This walkthrough follows a nanobody as its sequence is altered against an EsaB/YukD family protein from an unclassified member of the Bacillota; the target sequence may be one domain of a longer protein. Relatives of this family are small, ubiquitin-like proteins associated with type VII secretion. The structures here are predicted, and each change in binding is a computer model's judgment of those predicted interfaces, not a laboratory measurement. Residues are counted sequentially along each chain, not by an antibody numbering scheme.

Target sequence: MKACQNVIVTLTIGDEQLDVELPAFLPVAEVNARVLEMLRALYPQVYGSCTAIRLYDQGAPIAESRTLASCGIWDGASLQGRAVLE

Starting nanobody: QVQLVESGGGLVQAGGSLRLSCAVSGRTSGIVMMGWFRQAPGKEREFVAGIRLRDGKTYVADSAKGRFTISRDNAKNSVYLQMDSLKPEDTALYYCAAGLIFLGSLMGNERMYDYWGQGTQVTVSS

Predicted starting complex, target first:
Amino acid sequence: MKACQNVIVTLTIGDEQLDVELPAFLPVAEVNARVLEMLRALYPQVYGSCTAIRLYDQGAPIAESRTLASCGIWDGASLQGRAVLE
Amino acid sequence: QVQLVESGGGLVQAGGSLRLSCAVSGRTSGIVMMGWFRQAPGKEREFVAGIRLRDGKTYVADSAKGRFTISRDNAKNSVYLQMDSLKPEDTALYYCAAGLIFLGSLMGNERMYDYWGQGTQVTVSS
């Protein structure tokens, strides 16, 4: 198992800040889906009806077809998340 | 594309020991944590122990503290659960699981685990 294939980021969503370890070499679409599941587990009353999460780096959306590694995102990066609510 | 195979279960007398193994194969990149869960007949599946692969930090449920130890062997792509001082209450089907994202407060939450084995039976007789 290759632990160095992950990054630790500070993820800001709404007024929450979370230190999360994410896979660096999977498509961001898959990362977004797992971040959504994490939020549903933490805050089911807020995110239970949420259908999607987008991640942002310095105000720019991270393309879902890329990886965090290809975007130059390293340990200690600050990412923002935005939820889609129904 | 990740397969988890548990082994090492069996019948043991109370007070005895067993070591469970979880062999991980397939596309293992991105796995950040491994956990052991168990399910006794008629009960909900519960967290037993977990390990964060980045730093080797371990997490053990209160019911298993001081008795169970989780460890890993990265060269063999394996995770182990050493179970000592076994009690009849430990009788259960034990599952290995792997997760792709890590948040420490959710280590024991089944939703955070993306891949699961079929389980290995542990039976502790009095």
């Amino acid at each position: 198992m290759k632990a160095c294939q992950n990054v630790i980021v500070t993820l800001t969503i709404g007024d929450e800040q979370l230190d999360v370890e994410l896979p660096a070499f999977l498509p961001v679409a898959e990362v977004n889906a797992r971040v959504l599941e994490m939020l549903r587990a933490l805050y089911p009353q807020v995110y239970g009806s949420c259908t999607a999460i987008r991640l942002y780096d310095q105000g720019a959306p991270i393309a879902e077809s890329r990886t965090l590694a290809s975007c130059g995102i390293w340990d200690g990066a600050s990412l923002q998340g935005r939820a889609v609510l129904e | 594309q990740v397969q988890l195979v548990e082994s090492g279960g069996g019948l043991v007398q109370a007070g005895g020991s067993l070591r469970l193994s979880c062999a991980v194969s397939g596309r293992t990149s991105g796995i950040v944590m491994m956990g052991w869960f168990r399910q006794a007949p008629g009960k909900e599946r519960e967290f037993v122990a977990g390990i964060r692969l980045r730093d080797g930090k371990t997490y053990v449920a209160d019911s298993a503290k001081g008795r169970f130890t989780i460890s890993r062997d990265n060269a063999k792509n394996s995770v182990y659960l050493q179970m000592d001082s076994l009690k009849p209450e430990d009788t259960a089907l034990y599952y290995c699981a792997a997760g792709l994202i890590f948040l420490g407060s959710l280590m024991g939450n089944e939703r955070m685990y993306d891949y699961w084995g079929q389980g290995t039976q542990v039976t502790v007789s009095s």

In its modelled pose, the starting nanobody uses all three of its binding loops. In CDR1, Val32 lies against the target's Asn6 and Glu21, and Met34 touches Met1. In CDR2, Arg52 forms a salt bridge with the target's Glu21, while Leu53 rests on Met1. Arg54 does more: its side chain hydrogen-bonds to the backbone of the target's Asn6, forms salt bridges with Glu21 and Asp75, and covers Ile8. Framework residue Asn77 adds a side-chain hydrogen bond to the backbone of Met1.

CDR3 covers the target's helix and a neighboring strand. Its Ile101 sits among the target's Leu22, Arg34 and Val35; Leu103, Leu106 and Met112 meet a greasy patch centered on Met38, with Leu106 also reaching Ala41 and both leucines reaching Leu42. Leu100 lies against Arg34. Phe102 pairs with Glu21 backbone to backbone, Arg111 forms a salt bridge with Glu37, and Asp114 forms one with Arg34.

Problem: The starting design is the current lead. In CDR3, what does I101L do, exchanging one greasy side chain for another of the same size?

Solution: I101L is far less likely to bind, by the model, so the current lead stays. Leu101 keeps the contacts with the target's Leu22, Arg34 and Val35 and even adds Met38. The contact list therefore doesn't explain the loss; the different branching of leucine may fit this spot less well.

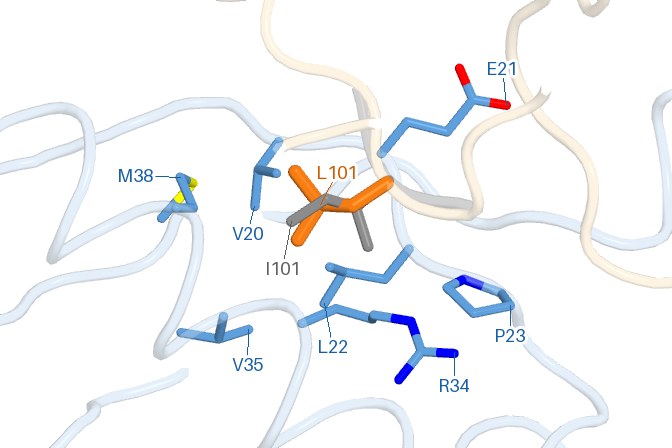
I101L, with the old side chain in gray, the new one in orange and target residues, including Leu22, Arg34, Val35 and Met38, in blue. Here and below, any dashes link polar atoms that lie close in one sampled model; the discussion ignores those that don't recur across predictions.

Problem: What if the same position becomes acidic, through I101E?

Solution: The modelled interaction gets much weaker, and the mutation is dropped. Isoleucine's contacts with the target's Leu22, Arg34 and Val35 can no longer be relied on, because the glutamate has no dependable placement. A likely reason is that a charged side chain is poorly suited to a largely greasy setting, even with Arg34 nearby.

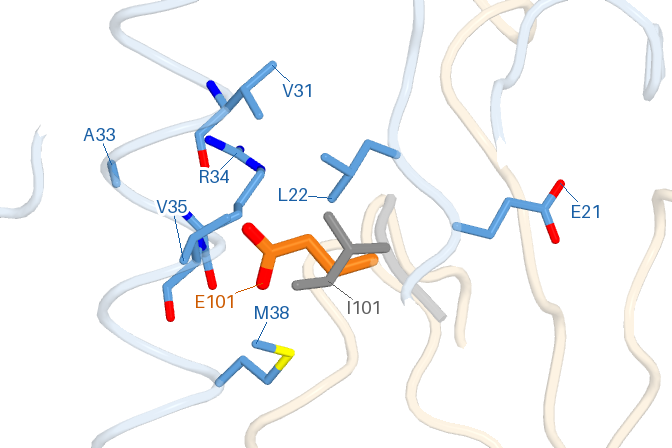
I101E laid onto the earlier design's pose, with the target's Leu22, Arg34, Val35 and Met38 among the residues drawn.

Problem: Farther along CDR3, M112W replaces a flexible greasy residue with a large aromatic one. Does the extra surface help?

Solution: M112W falls far behind in the prediction, leaving the current lead unchanged. Met112 rests on the target's Met38, whereas the model can't settle on a position for Trp112. The bulk of tryptophan is probably hard to accommodate here.

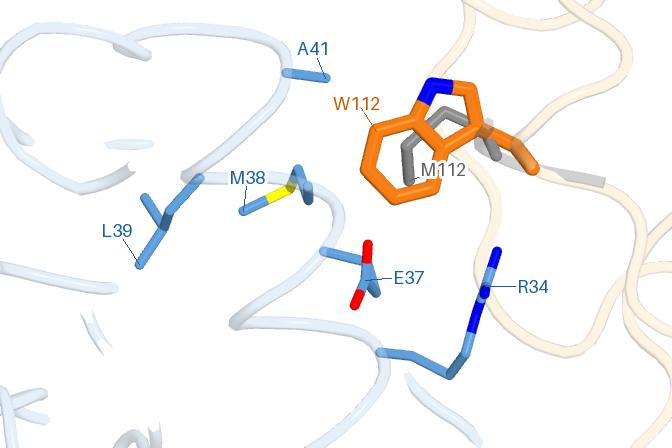
M112W, with the target's Arg34, Glu37, Met38, Leu39 and Ala41 drawn.

Problem: Two CDR3 leucines change together in this step, L100P and L106D. How does the pair fare?

Solution: Predicted affinity is much lower, and neither mutation is kept. Leu100 had touched the target's Arg34, and Leu106 had covered Met38, Ala41 and Leu42; neither replacement is placed with confidence. Putting a charged aspartate against that greasy patch may well be costly, but the step can't divide the blame between the two.

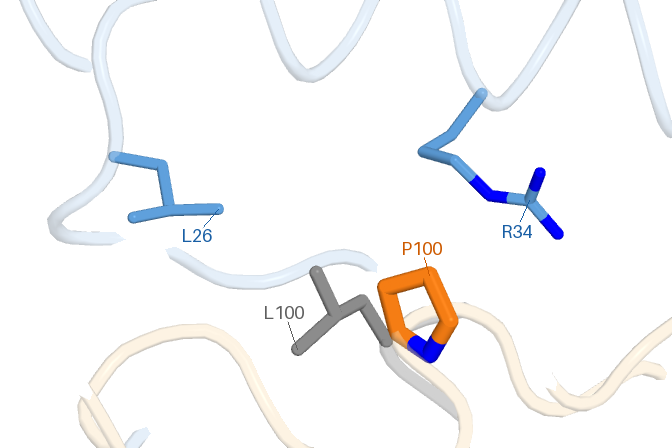
The L100P position, with the target's Leu26 and Arg34 drawn.

Problem: S29G trims a small polar side chain in CDR1 down to a hydrogen. Is it missed?

Solution: Hardly: the prediction is about level, and the current lead is retained. Both Ser29 and Gly29 only graze the target's Gln5, so there is probably little side-chain contact to lose. Elsewhere, Leu100 no longer rests on the target's Arg34, with no clear effect on the result.

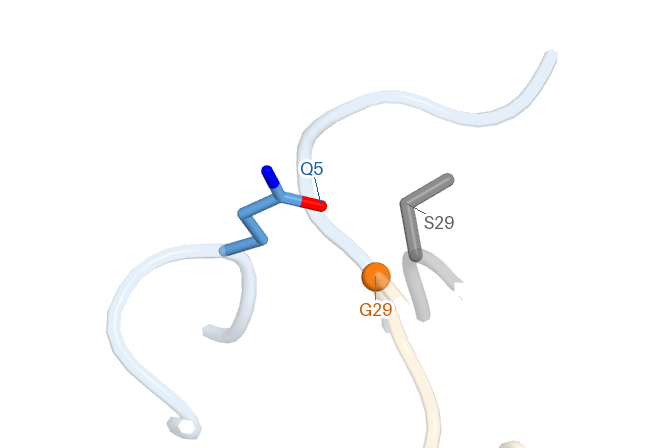
S29G, with the target's Gln5 drawn.

Problem: Position 101 has yet to be tried with an aromatic residue. What does I101Y do?

Solution: I101Y strongly underperforms in silico and isn't carried forward. The isoleucine's contacts with the target's Leu22, Arg34 and Val35 give way to a tyrosine whose position is uncertain. Tyrosine is both larger and more polar, which may make it a poor match for the space isoleucine occupies.

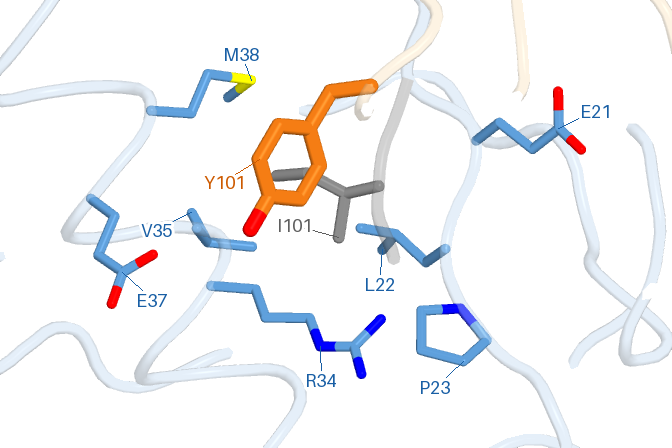
I101Y, with the target's Leu22, Arg34, Val35, Glu37 and Met38 among the residues drawn.

Problem: R52A in CDR2 is now combined with I101L in CDR3. What becomes of the interface?

Solution: The double mutant is far less likely to bind, by the model, and the current lead stands. Arg52 had formed a salt bridge with the target's Glu21, which alanine, having no charge, can't replace. Neither new residue is reliably positioned. Since I101L also did badly alone, the cost of R52A remains unknown.

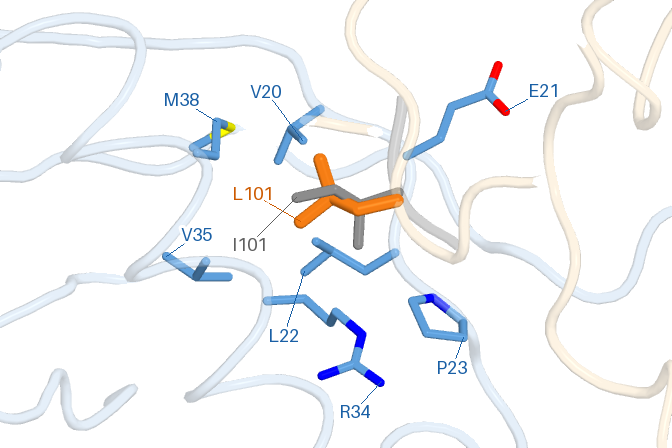
The I101L position in the double mutant, with the target's Glu21, Leu22, Arg34, Val35 and Met38 among the residues drawn.

Problem: V32H in CDR1 and R54L in CDR2 are made together. Can the interface absorb both?

Solution: Not in the prediction, where the pair comes out far behind and is set aside. Val32 had touched the target's Asn6 and Glu21, while Arg54 had bonded to Asn6 and formed salt bridges with Glu21 and Asp75. The new side chains have no trustworthy placement. Leucine can't supply arginine's positive charge, a plausible part of the loss, though the effects aren't separated.

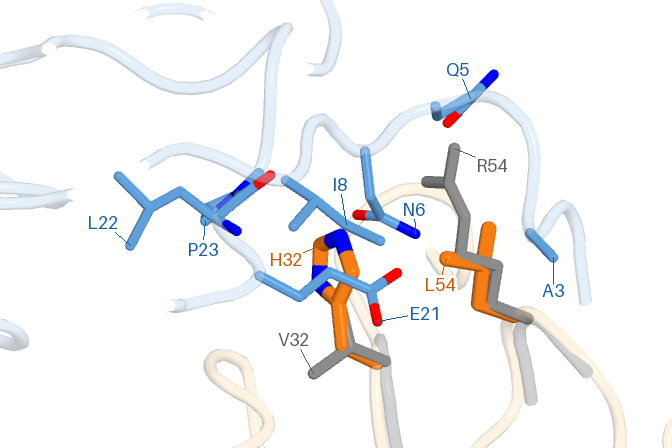
V32H and R54L laid onto the earlier design's pose, with the target's Asn6, Ile8, Glu21 and Leu22 among the residues drawn.

Problem: This step joins R52F in CDR2 to F102K in CDR3. Does moving the aromatic and positive character around pay off?

Solution: The modelled interaction gets much weaker, so the current lead is unchanged. Arg52's salt bridge and Phe102's backbone pairing both involve the target's Glu21, and neither can be counted on in the variant. Phenylalanine lacks the charge to replace arginine's salt bridge, but which mutation does more harm is unresolved.

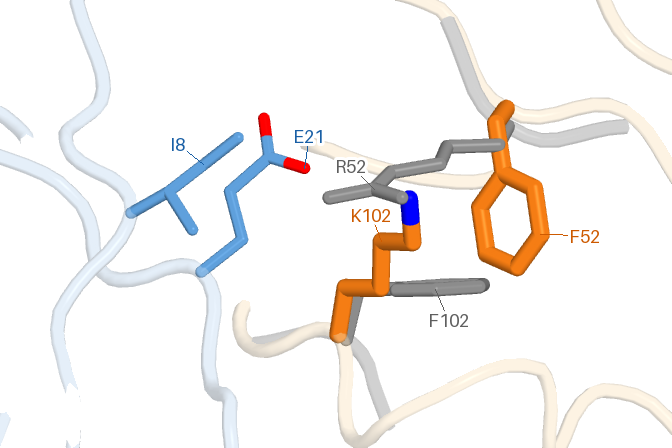
R52F and F102K, with the target's Ile8 and Glu21 drawn.

Problem: V32S in CDR1 and L103H in CDR3 each replace a greasy residue with a more polar one. Where does the pair land?

Solution: It comes out ahead in the prediction, and the design carrying both becomes the current lead. Ser32 keeps contact with the target's Glu21 but gives up Asn6; His103 still covers Met38 and Leu42. The backbones of Gly30 and Arg111 gain hydrogen bonds to Asn6 and Arg34, while Leu100 leaves Arg34. Serine's polarity may suit the charged Glu21, but the gain belongs to the pair.

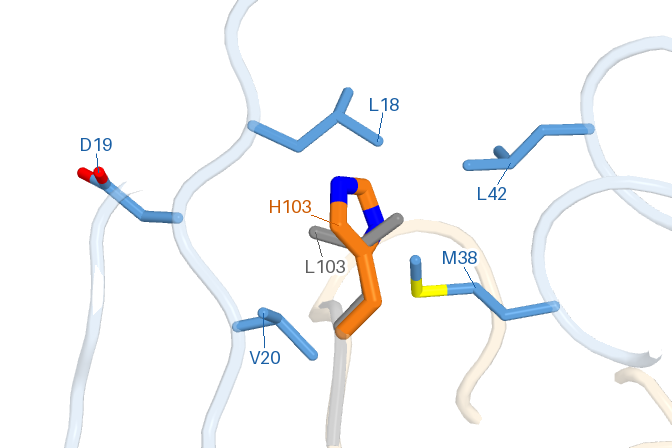
The L103H position, with the target's Leu18, Asp19, Val20, Met38 and Leu42 drawn.

Problem: With Ser32 and His103 in place, I31L makes a conservative swap in CDR1. Does it matter?

Solution: Predicted affinity is essentially unchanged, and Ile31 remains in the current lead. Either side chain comes only marginally close to the target's Asn6. With so little contact at stake, the similar size and greasiness of the two residues probably explain the tie.

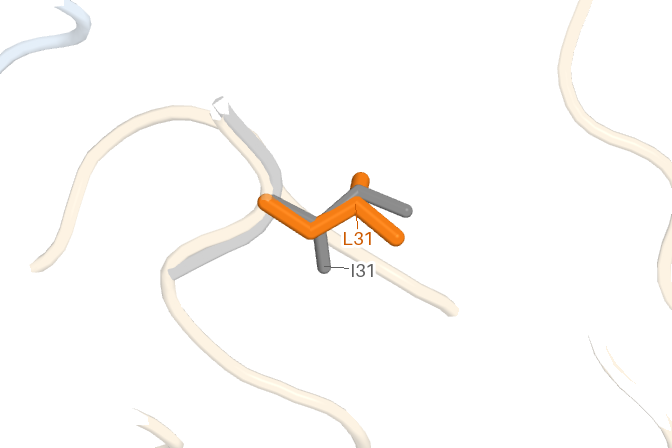
I31L, with no target residue close enough to be drawn.

Problem: R54H, in CDR2, tests a shorter, less strongly charged side chain by itself. Can histidine stand in for arginine?

Solution: R54H underperforms badly in silico, and Arg54 stays. Histidine still touches the target's Ile8, but the bond to Asn6's backbone and the salt bridges with Glu21 and Asp75 are gone. Ser32 gains a hydrogen bond to Asn6 while leaving Glu21, against which Arg52 and Phe102 now pack. These gains apparently don't make up for arginine's lost charge contacts.

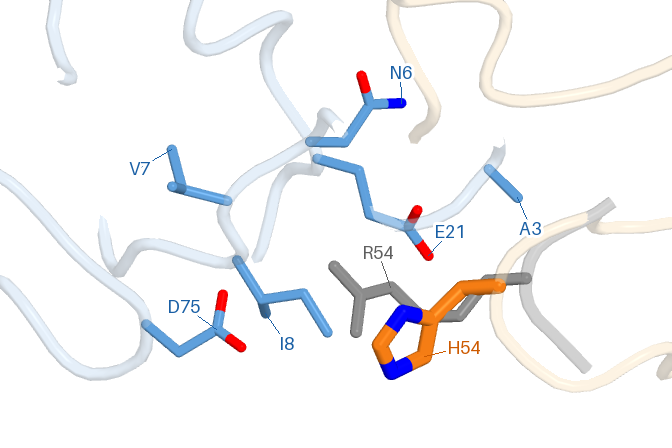
R54H, with the target's Asn6, Ile8, Glu21 and Asp75 among the residues drawn.

Problem: At the start of CDR1, T28V removes a hydroxyl group. Is there any consequence?

Solution: No clear one: the two designs are about equal by the model, and the current lead is kept. Thr28 has no lasting contact with the target, and Val28 only skims Lys2. The position is probably too peripheral for this swap to count.

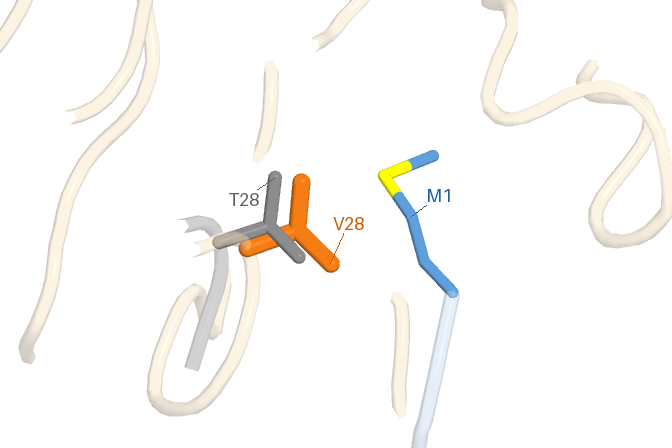
T28V, with the target's Met1 drawn.

Problem: S29T slightly enlarges the neighboring CDR1 residue. Does the added bulk find something useful?

Solution: The prediction again shows no real difference, so Ser29 remains. Serine lightly brushes the target's Gln5 and Leu26, and threonine adds only a similar touch on Phe25. In CDR3, Ile101 trades Met38 for Val35, and His103 loses its contact with Met38. Such a small change in size probably offers little benefit here.

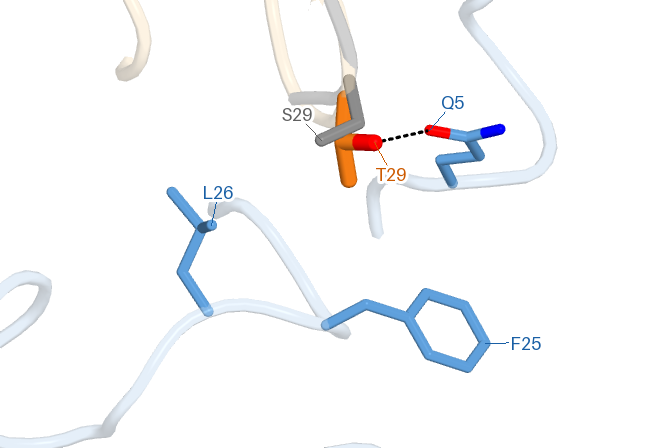
S29T, with the target's Gln5, Phe25 and Leu26 drawn.

Problem: S32R puts a positive charge in CDR1, and M112W comes along in CDR3. What is the combined result?

Solution: The pair is much less likely to bind, by the model, and the current lead survives. Ser32's contact with the target's Glu21 and Met112's with Met38 are both replaced by side chains of uncertain position. Tryptophan's bulk is a likely problem, as M112W also did badly alone; the effect of S32R can't be isolated.

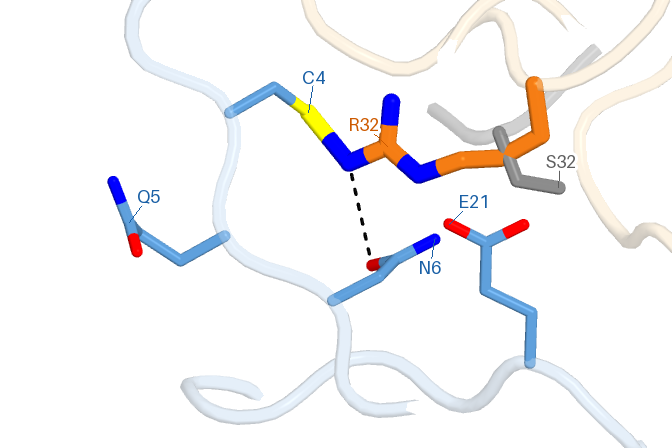
The S32R position, with the target's Cys4, Gln5, Asn6 and Glu21 drawn.

Problem: In CDR3, G104K turns the smallest residue into a long, positively charged one. What follows?

Solution: G104K outperforms the current lead in silico and replaces it. Neither Gly104 nor Lys104 makes a steady contact with the target, so the contacts give no reason for the gain.

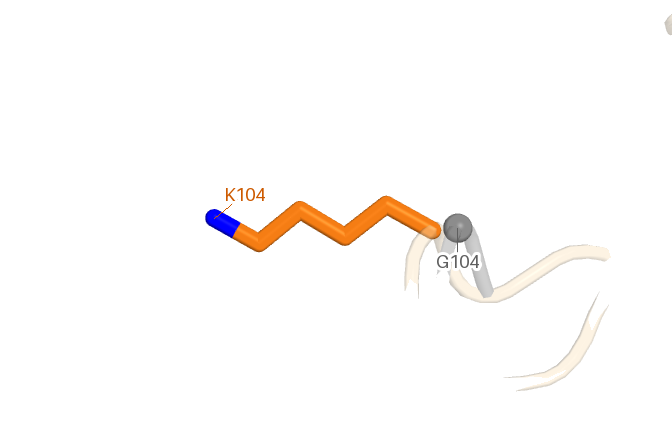
G104K, with no target residue close enough to be drawn.

The best design overall combines V32S, L103H and G104K, and its predicted affinity is far higher than that of the starting nanobody.

Final nanobody: QVQLVESGGGLVQAGGSLRLSCAVSGRTSGISMMGWFRQAPGKEREFVAGIRLRDGKTYVADSAKGRFTISRDNAKNSVYLQMDSLKPEDTALYYCAAGLIFHKSLMGNERMYDYWGQGTQVTVSS

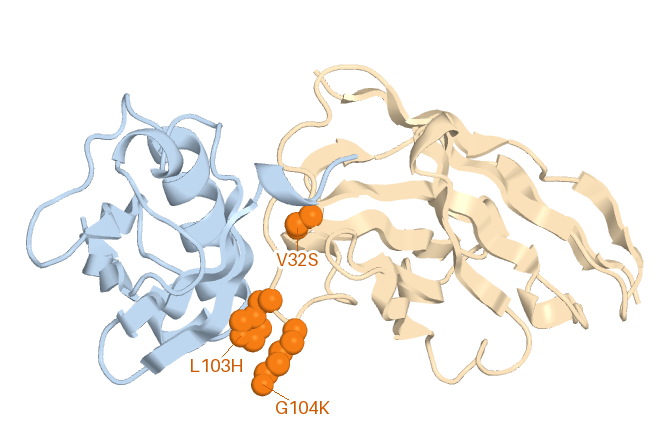
The whole final complex, with the target in pale blue, the binder in pale orange and the side chains that differ from the start as orange spheres.

What does this target want from a binder? The predictions favor a positive, hydrogen-bonding side chain at position 54, where arginine reaches the target's Asn6, Glu21 and Asp75. Histidine fails there alone, and leucine fails alongside V32H. Arg52, paired with Glu21, also looks worth keeping, although its replacements were tried only in combinations.

Against the target's helix, the predictions favor greasy side chains of the right shape. Position 101 is exacting: isoleucine is preferred to leucine, glutamate or tyrosine. Position 112 favors methionine over bulky tryptophan. Leu106 covers Met38, Ala41 and Leu42, and a charge there is best avoided, though L106D was tested only with L100P. Arg111 and Asp114 match the target's Glu37 and Arg34 with opposite charges, but neither was varied.

Some polarity is welcome. Serine at 32 and histidine at 103 are favored as a pair, with their separate shares unknown. Lysine at 104 helps by itself for reasons the contacts don't show. Positions 28, 29 and 31 barely respond to the small swaps tried, so they offer little leverage in these predictions.